# Reshaping a nanobody against a HupH domain protein

The target is a HupH hydrogenase expression protein C-terminal domain-containing protein from Alphaproteobacteria, possibly just one domain of it. The binding site spans helices, strands and loops, mixing hydrophobic and charged side chains.

Target sequence: MAAKAEDSPLAMALLREISAALADYLETGETAVIDLKSLPMLDADRDALADLLGEGEVTATLNVAGESEVRETGYAGVWWVRHFGADRKLAAEQIEITAVPEILLAHRDDIAAAADRLAASLKTDPPEPMTTLDRDTHHV

Starting nanobody: QLQLVESGGGLVQAGGSMRLSCAASGSVSGGYMGWHRQAPGKQRELVAAILGDVGAYDDSVKGRFTISRDNTKNTVYLQMNSLKVEDTAVYYCARKAFTSRNETYWGQGTQVTVSS

The two are predicted to dock like this:
């Protein structure tokens, strides 16, 4: 016996919340997170929501202190995100309303460090051959 | 700052009924409202949640408990029927705004004791 998407009142209620969050995003730029683990969802409810949302073009897997899965739905700006703990149990499951989930963004401090590291790796060592007189003063 | 205050708890005989109320200092329209409970020595567990006009329930209370909200009174209710001794717990109201902070606001709790 298969549940149809329209037979899940909870999935339909979630879809209405997602629609409101998209409208808010367009109007104000506010992102949203809908925590699916905070609801008494059955597998049938989860399946119904997945069917209603569909699949988009982008998927990503991140391996940082456990696995995270990020999947674009058929609605731009609506993302299904799953975080797994070290024991591979589902630790968090959420719908994110955003242009791009924050977990995918490079943090500015990391970008700055990478820029410094790349610039350093492009220097030759030494920049010119040493002579006895100027060995300690350099070139780099 | 959203504040939640539970009321309506107390002592009730098994088979009885009780209605809990959760008064909010701000709007309770839209988003998540829920009831959780914590029995002595156990972890807090989700009992019921309301999203829009749709109530959803843990299997242990389905058919016996009903969650509802009155947006004009900023109040969420939990109607508990056919109470069992196993329903004895502190009941907490929860509000979760669907924001990037993913914060949950909790009430202070109200004790429900079901005697045989």
């Amino acid at each position: 016996m298969a549940a149809k998407a329209e037979d899940s009142p909870l999935a339909m209620a979630l879809l209405r919340e997602i629609s409101a969050a998209l409208a808010d995003y367009l109007e104000t730029g506010e992102t949203a997170v809908i925590d699916l683990k905070s609801l008494p969802m059955l597998d049938a409810d989860r399946d119904a929501l997945a069917d209603l949302l569909g699949e988009g073009e982008v998927t990503a897997t991140l391996n940082v202190a456990g696995e995270s899965e990020v999947r674009e739905t058929g609605y731009a700006g609506v993302w299904w995100v799953r975080h797994f703990g070290a024991d591979r149990k589902l630790a968090a499951e959420q719908i994110e309303i955003t242009a791009v989930p924050e977990i995918l963004l490079a943090h500015r401090d990391d970008i700055a460090a990478a820029a410094d590291r790349l610039a350093a790796s492009l220097k030759t060592d030494p920049p010119e051959p040493m002579t006895t007189l100027d060995r300690d003063t350099h070139h780099v | 700052q959203l504040q939640l205050v539970e009321s309506g708890g107390g002592l009730v005989q098994a088979g009885g009924s009780m209605r809990l109320s959760c008064a909010a200092s701000g709007s309770v329209s839209g988003g998540y409202m829920g009831w959780h409970r914590q029995a002595p020595g156990k972890q807090r567990e989700l009992v019921a949640a309301i999203l829009g006009d749709v109530g959803a329930y843990d299997d242990s209370v389905k058919g016996r408990f009903t969650i509802s909200r009155d947006n004009t009174k900023n109040t969420v209710y939990l109607q508990m029927n056919s109470l069992k001794v196993e329903d004895t717990a502190v009941y907490y109201c929860a509000r979760k705004a669907f924001t990037s902070r993913n914060e949950t606001y909790w009430g202070q709790g109200t004790q429900v004791t079901v005697s045989s």

All structures and binding changes here come from computational predictions, not measurements.

The starting nanobody is the first running best. Its CDR2 loop lies against the target helix carrying A13 and E17, CDR1 reaches target E17, S38 and L39, and CDR3 meets the strand at target I34 and D35.

## A56R and K96L

What comes of A to R at position 56 with K to L at position 96? The pair is expected to reduce affinity sharply. Binder A56 rests on target P40, while binder K96 forms a salt bridge with target D35. Leucine cannot keep that bridge, but the mutant has no reliable placement, so the cause is uncertain.

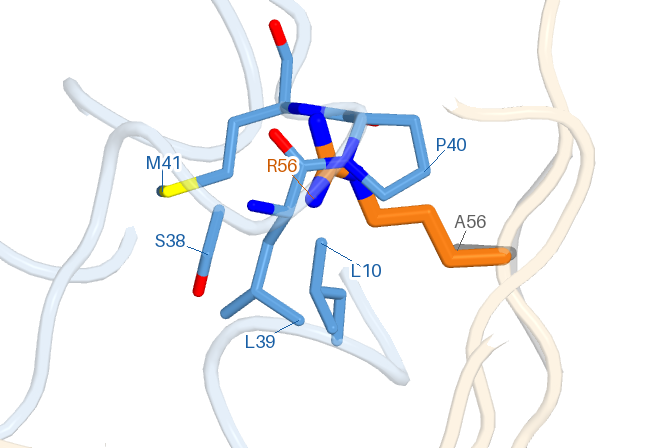
A56R overlaid on the earlier pose, with the old side chain gray, the new one orange and target residues, including L10 and P40, blue. The close-ups each come from a single predicted structure, whose polar contacts are dashed; only those that persist from model to model count as bonds in the text.

## A56G and S100T

How about A to G at position 56 with S to T at position 100? This is predicted to be very harmful. Glycine removes the methyl group facing target P40, and threonine enlarges a residue that only grazes target T31 to V33. With no trustworthy pose, the new contacts are unknown.

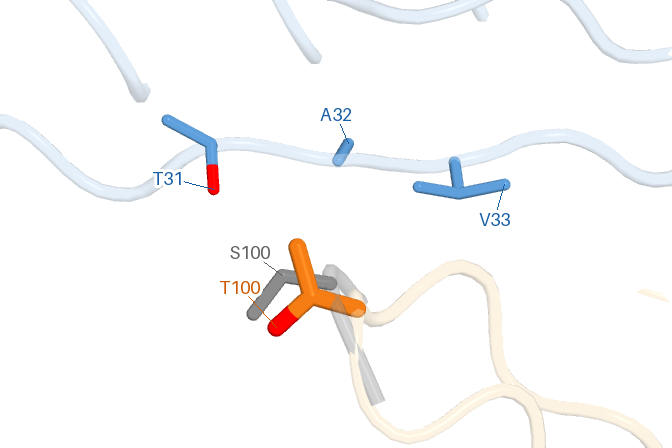
S100T beside target T31, A32 and V33.

## F98R and T99W

What do F to R at position 98 and T to W at position 99 do? They are expected to reduce affinity greatly. Binder F98 lies against hydrophobic target I34, so adding charge here and bulk next door may spoil the fit, though the mutant cannot be placed confidently.

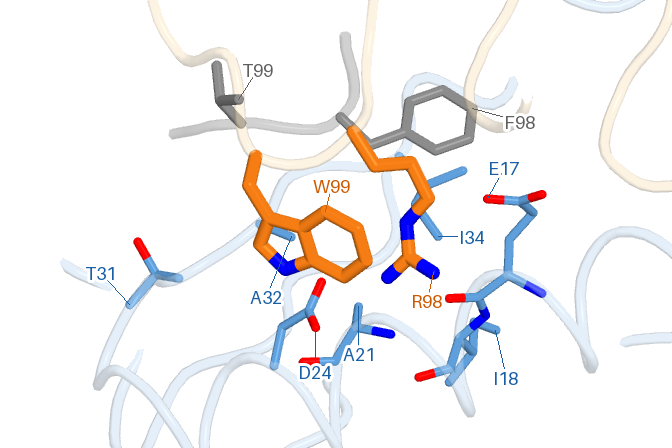
F98R and T99W overlaid on the earlier pose, near target E17, A32 and I34.

## L51M and K96R

How does L to M at position 51 fare with K to R at position 96? The combination is predicted to be strongly harmful. Binder L51 nestles against target A13, L14 and E17, and binder K96 pairs with target D35. Both mutations preserve chemical character, hinting that shape matters, but there is no dependable pose to check.

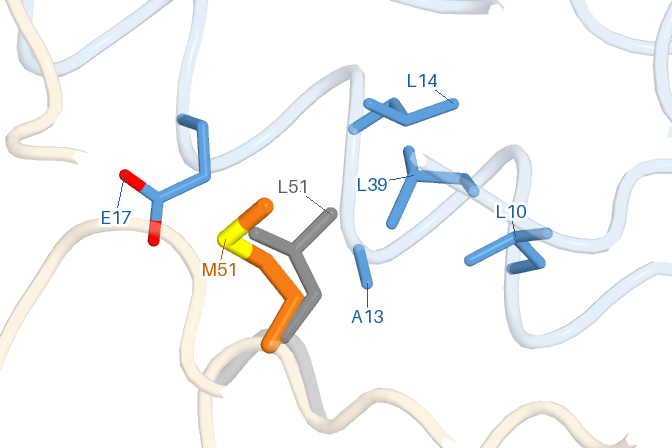
L51M overlaid on the earlier pose, near target A13, L14 and E17.

## A56R

What does A to R at position 56 do alone? It is predicted to be harmless, with no clear gain. Arginine keeps target P40, reaches target L10 and forms a salt bridge with target D45. Perhaps offsetting this, binder L46 loses target L39 and binder V54 loses target A13. The start remains the running best, and K96L becomes the likelier culprit in the first mutant.

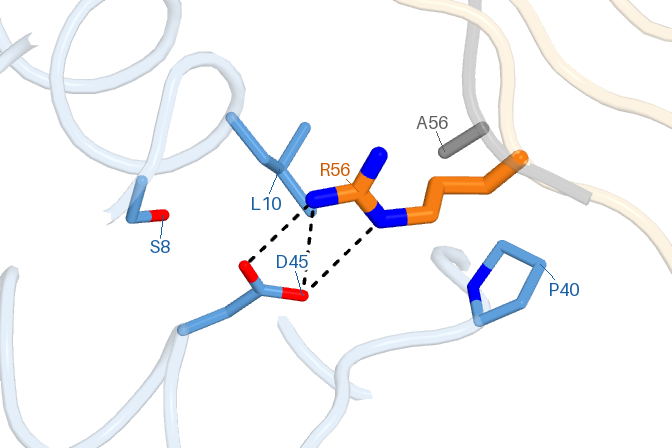
A56R among target S8, L10, P40 and D45.

## G52R and A56R

What if G to R at position 52 joins A to R at position 56? Together they are expected to enhance affinity, and both enter the running best. Where glycine had no stable contact, binder R52 lies along target A13 and R16 and pairs with target E17. Binder R56 again bridges to target D45. Since that mutation alone changes little, R52 appears to make the difference.

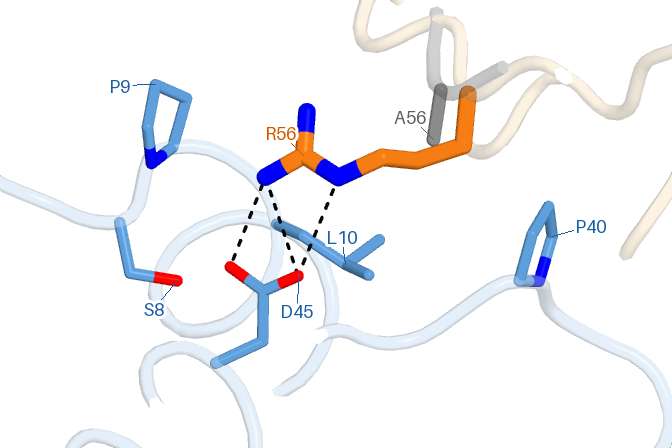
A56R in the double mutant, near target L10, P40 and D45.

## S100A and R101D

What follows from S to A at position 100 and R to D at position 101? The pair is predicted to be helpful and is carried forward. Binder residue 100 still only skims the target, and residue 101 has no lasting contact. The benefit may be indirect: binder Y32 gains a hydrogen bond to the backbone of target D35 and binder A49 meets target L39, although binder G31 loses its hydrogen bond to target E17.

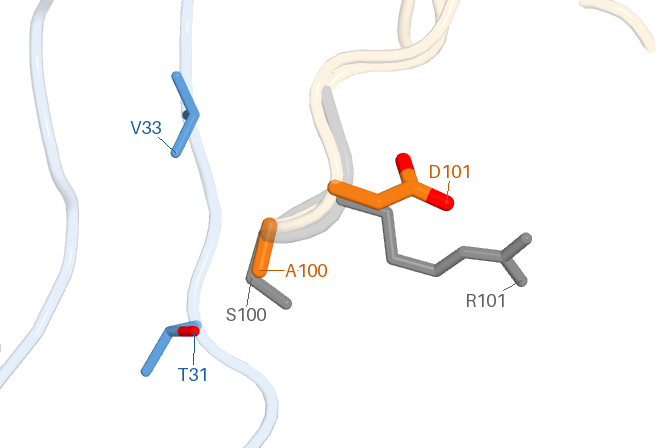
S100A and R101D with target T31 and V33.

## D58L

Does D to L at position 58 matter? It is expected to reduce affinity. The aspartate brushes target P40, whereas leucine finds no steady partner. Binder Y32 also loses contacts with target D35 and S38, a possible indirect cause.

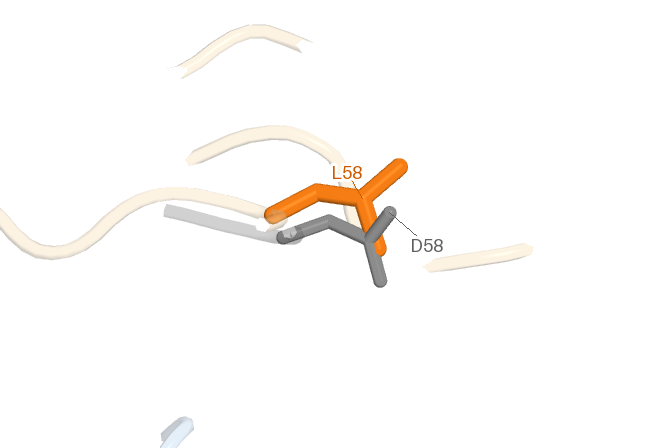
D58L, with no target residue close enough to draw.

## R52E and R56M

What about R to E at position 52 with R to M at position 56? This mutant is predicted to be harmful. Binder E52 forms a salt bridge with target R16 but sits near the like charge of target E17. Methionine still touches target L10 and P40 but cannot pair with target D45. The new pairing apparently fails to make up for the two lost bridges.

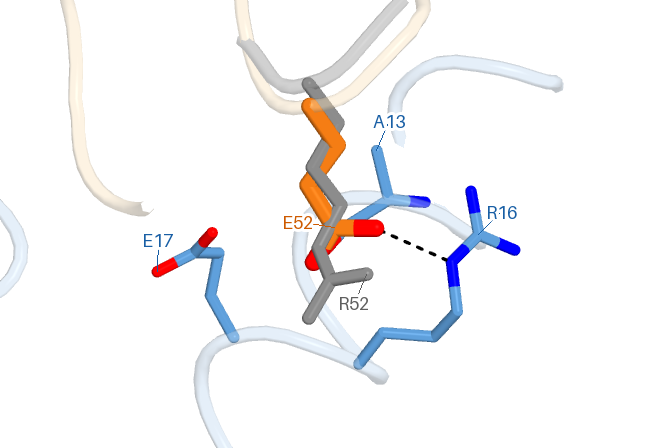
R52E beside target A13, R16 and E17.

## Y32I

How does Y to I at position 32 play out? It is expected to enhance affinity and joins the running best. Tyrosine touches target D35, S38 and L39 and hydrogen-bonds to the backbone. Isoleucine keeps only target L39, while binder L46 gains target S38. A compact hydrophobic side chain may suit this spot better, even with fewer contacts.

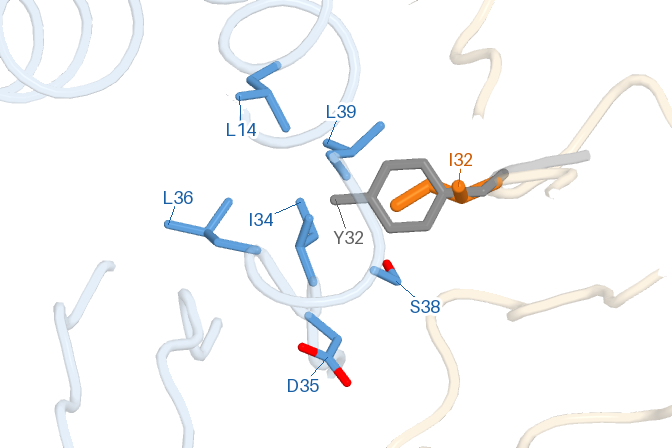
Y32I near target D35, S38 and L39.

## V54F and N102M

What happens with V to F at position 54 and N to M at position 102? Affinity is expected to fall steeply. Binder residue 54 keeps target P9 but trades target L10 for A13, while residue 102 extends from target V33 to D35 and Q94. Either larger side chain might crowd the interface, but the contacts do not settle it.

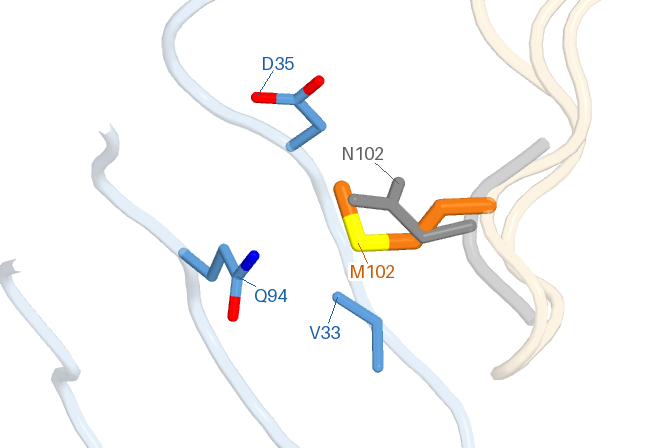
N102M beside target V33, D35 and Q94.

## L51V and Y57L

Where do L to V at position 51 and Y to L at position 57 lead? They are predicted to be roughly neutral, so the running best stands. Valine keeps target L10 and L14, giving up target A13 and E17 for L39, plausibly an even exchange. Binder residue 57 stays at the fringe of target P40.

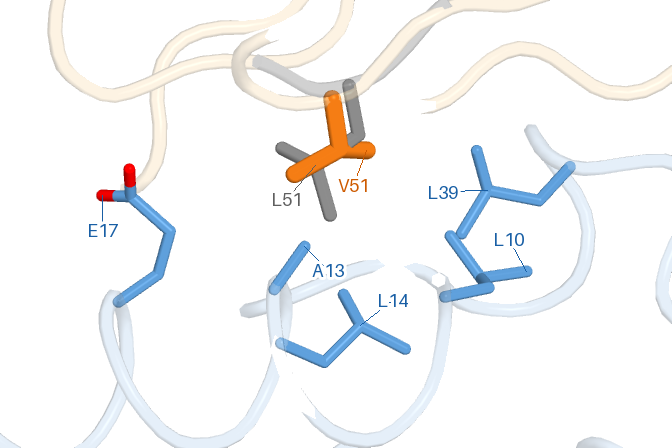
L51V among target L10, A13, L14, E17 and L39.

## I32Y and T99S

And I to Y at position 32 with T to S at position 99? This is expected to reduce affinity. Tyrosine recovers its hydrogen bond to target D35, while binder residue 99 still only grazes target V33. The result fits the earlier preference for isoleucine, though serine may contribute.

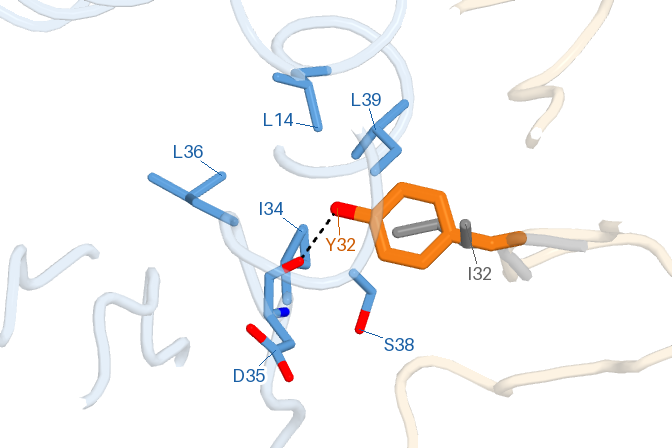
I32Y near target D35, S38 and L39.

## N102Y

What does N to Y at position 102 bring? It is predicted to be harmful. Both side chains touch target V33, so the ring adds no partner, and binder K96 slips away from target S38. Extra bulk here may disturb its surroundings.

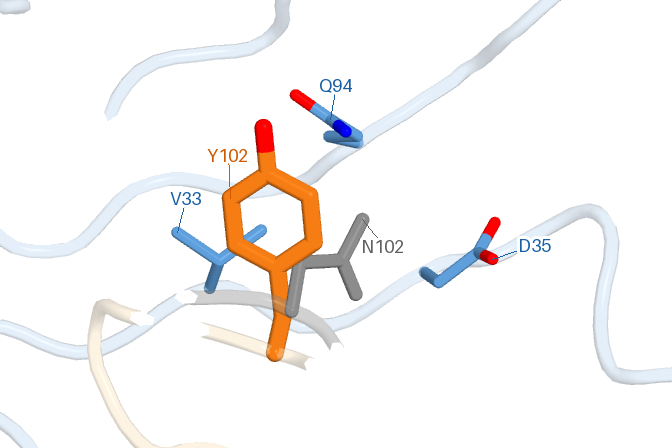
N102Y with target V33, D35 and Q94.

## R56H and Y57W

How do R to H at position 56 and Y to W at position 57 fare? They are expected to reduce affinity substantially. Histidine retains target L10 and P40 but loses the bridge to target D45, while tryptophan hardly reaches target P40. Binder L51 also loses target L10 and E17. Since adding that bridge changed little earlier, its loss may be only part of the explanation.

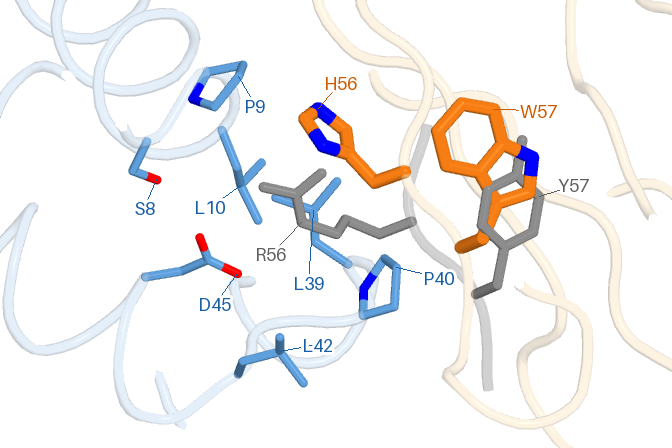
R56H and Y57W near target L10, P40 and D45.

## R52G and K96L

What results from R to G at position 52 with K to L at position 96? The pair is predicted to be very harmful. Glycine gives up the salt bridge to target E17, and leucine the one to target D35. Binder F98 also loses its backbone hydrogen bond with target V33. Judging by earlier mutants, both mutations probably contribute.

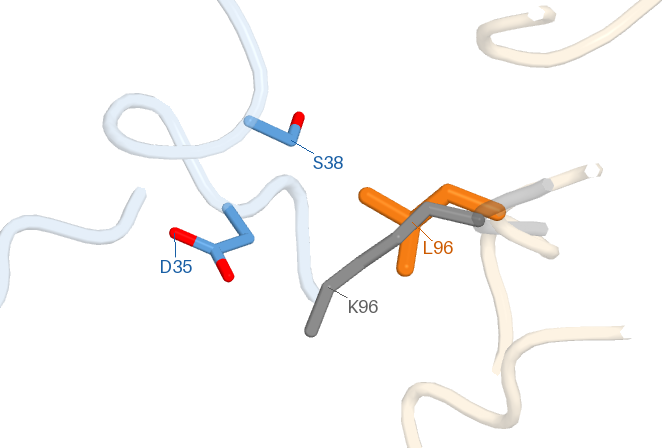
K96L beside target D35 and S38.

## The overall best and what the target favors

The best design is the one completed by Y to I at position 32, which also carries R52, R56, A100 and D101. It has a confidently modelled interface and is predicted to bind far better than the start.

Final sequence: QLQLVESGGGLVQAGGSMRLSCAASGSVSGGIMGWHRQAPGKQRELVAAILRDVGRYDDSVKGRFTISRDNTKNTVYLQMNSLKVEDTAVYYCARKAFTADNETYWGQGTQVTVSS

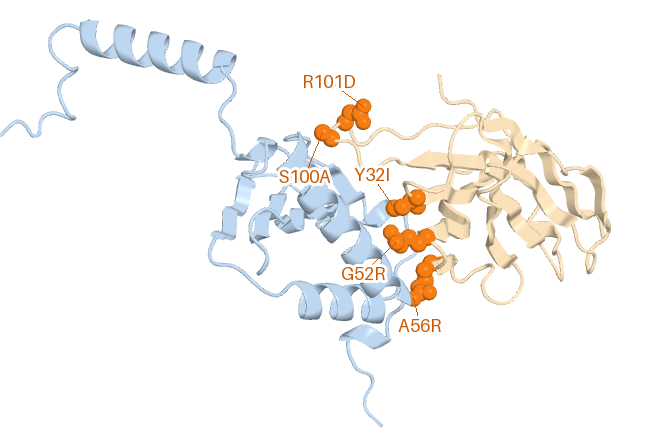
The final complex, with the target pale blue, the binder pale orange and side chains that differ from the start as orange spheres.

The predictions favor positive charges facing the target's acidic residues: binder R52 at target E17, binder K96 at target D35 and, with less evidence of its own benefit, binder R56 at target D45.

They also favor hydrophobic packing: binder I32, L46 and A49 around target L39, leucine or valine at binder position 51 against target L10 and L14, binder V54 at target P9, and binder F98 on target I34. Binder A100 and D101 are favored as a pair despite little direct contact.

On the binder, the predictions argue against stripping those positive charges, placing tyrosine at position 32 or 102, or putting leucine at 58. Bulkier rings at 54, 57 and 99 are also suspect, though each appears only alongside another mutation.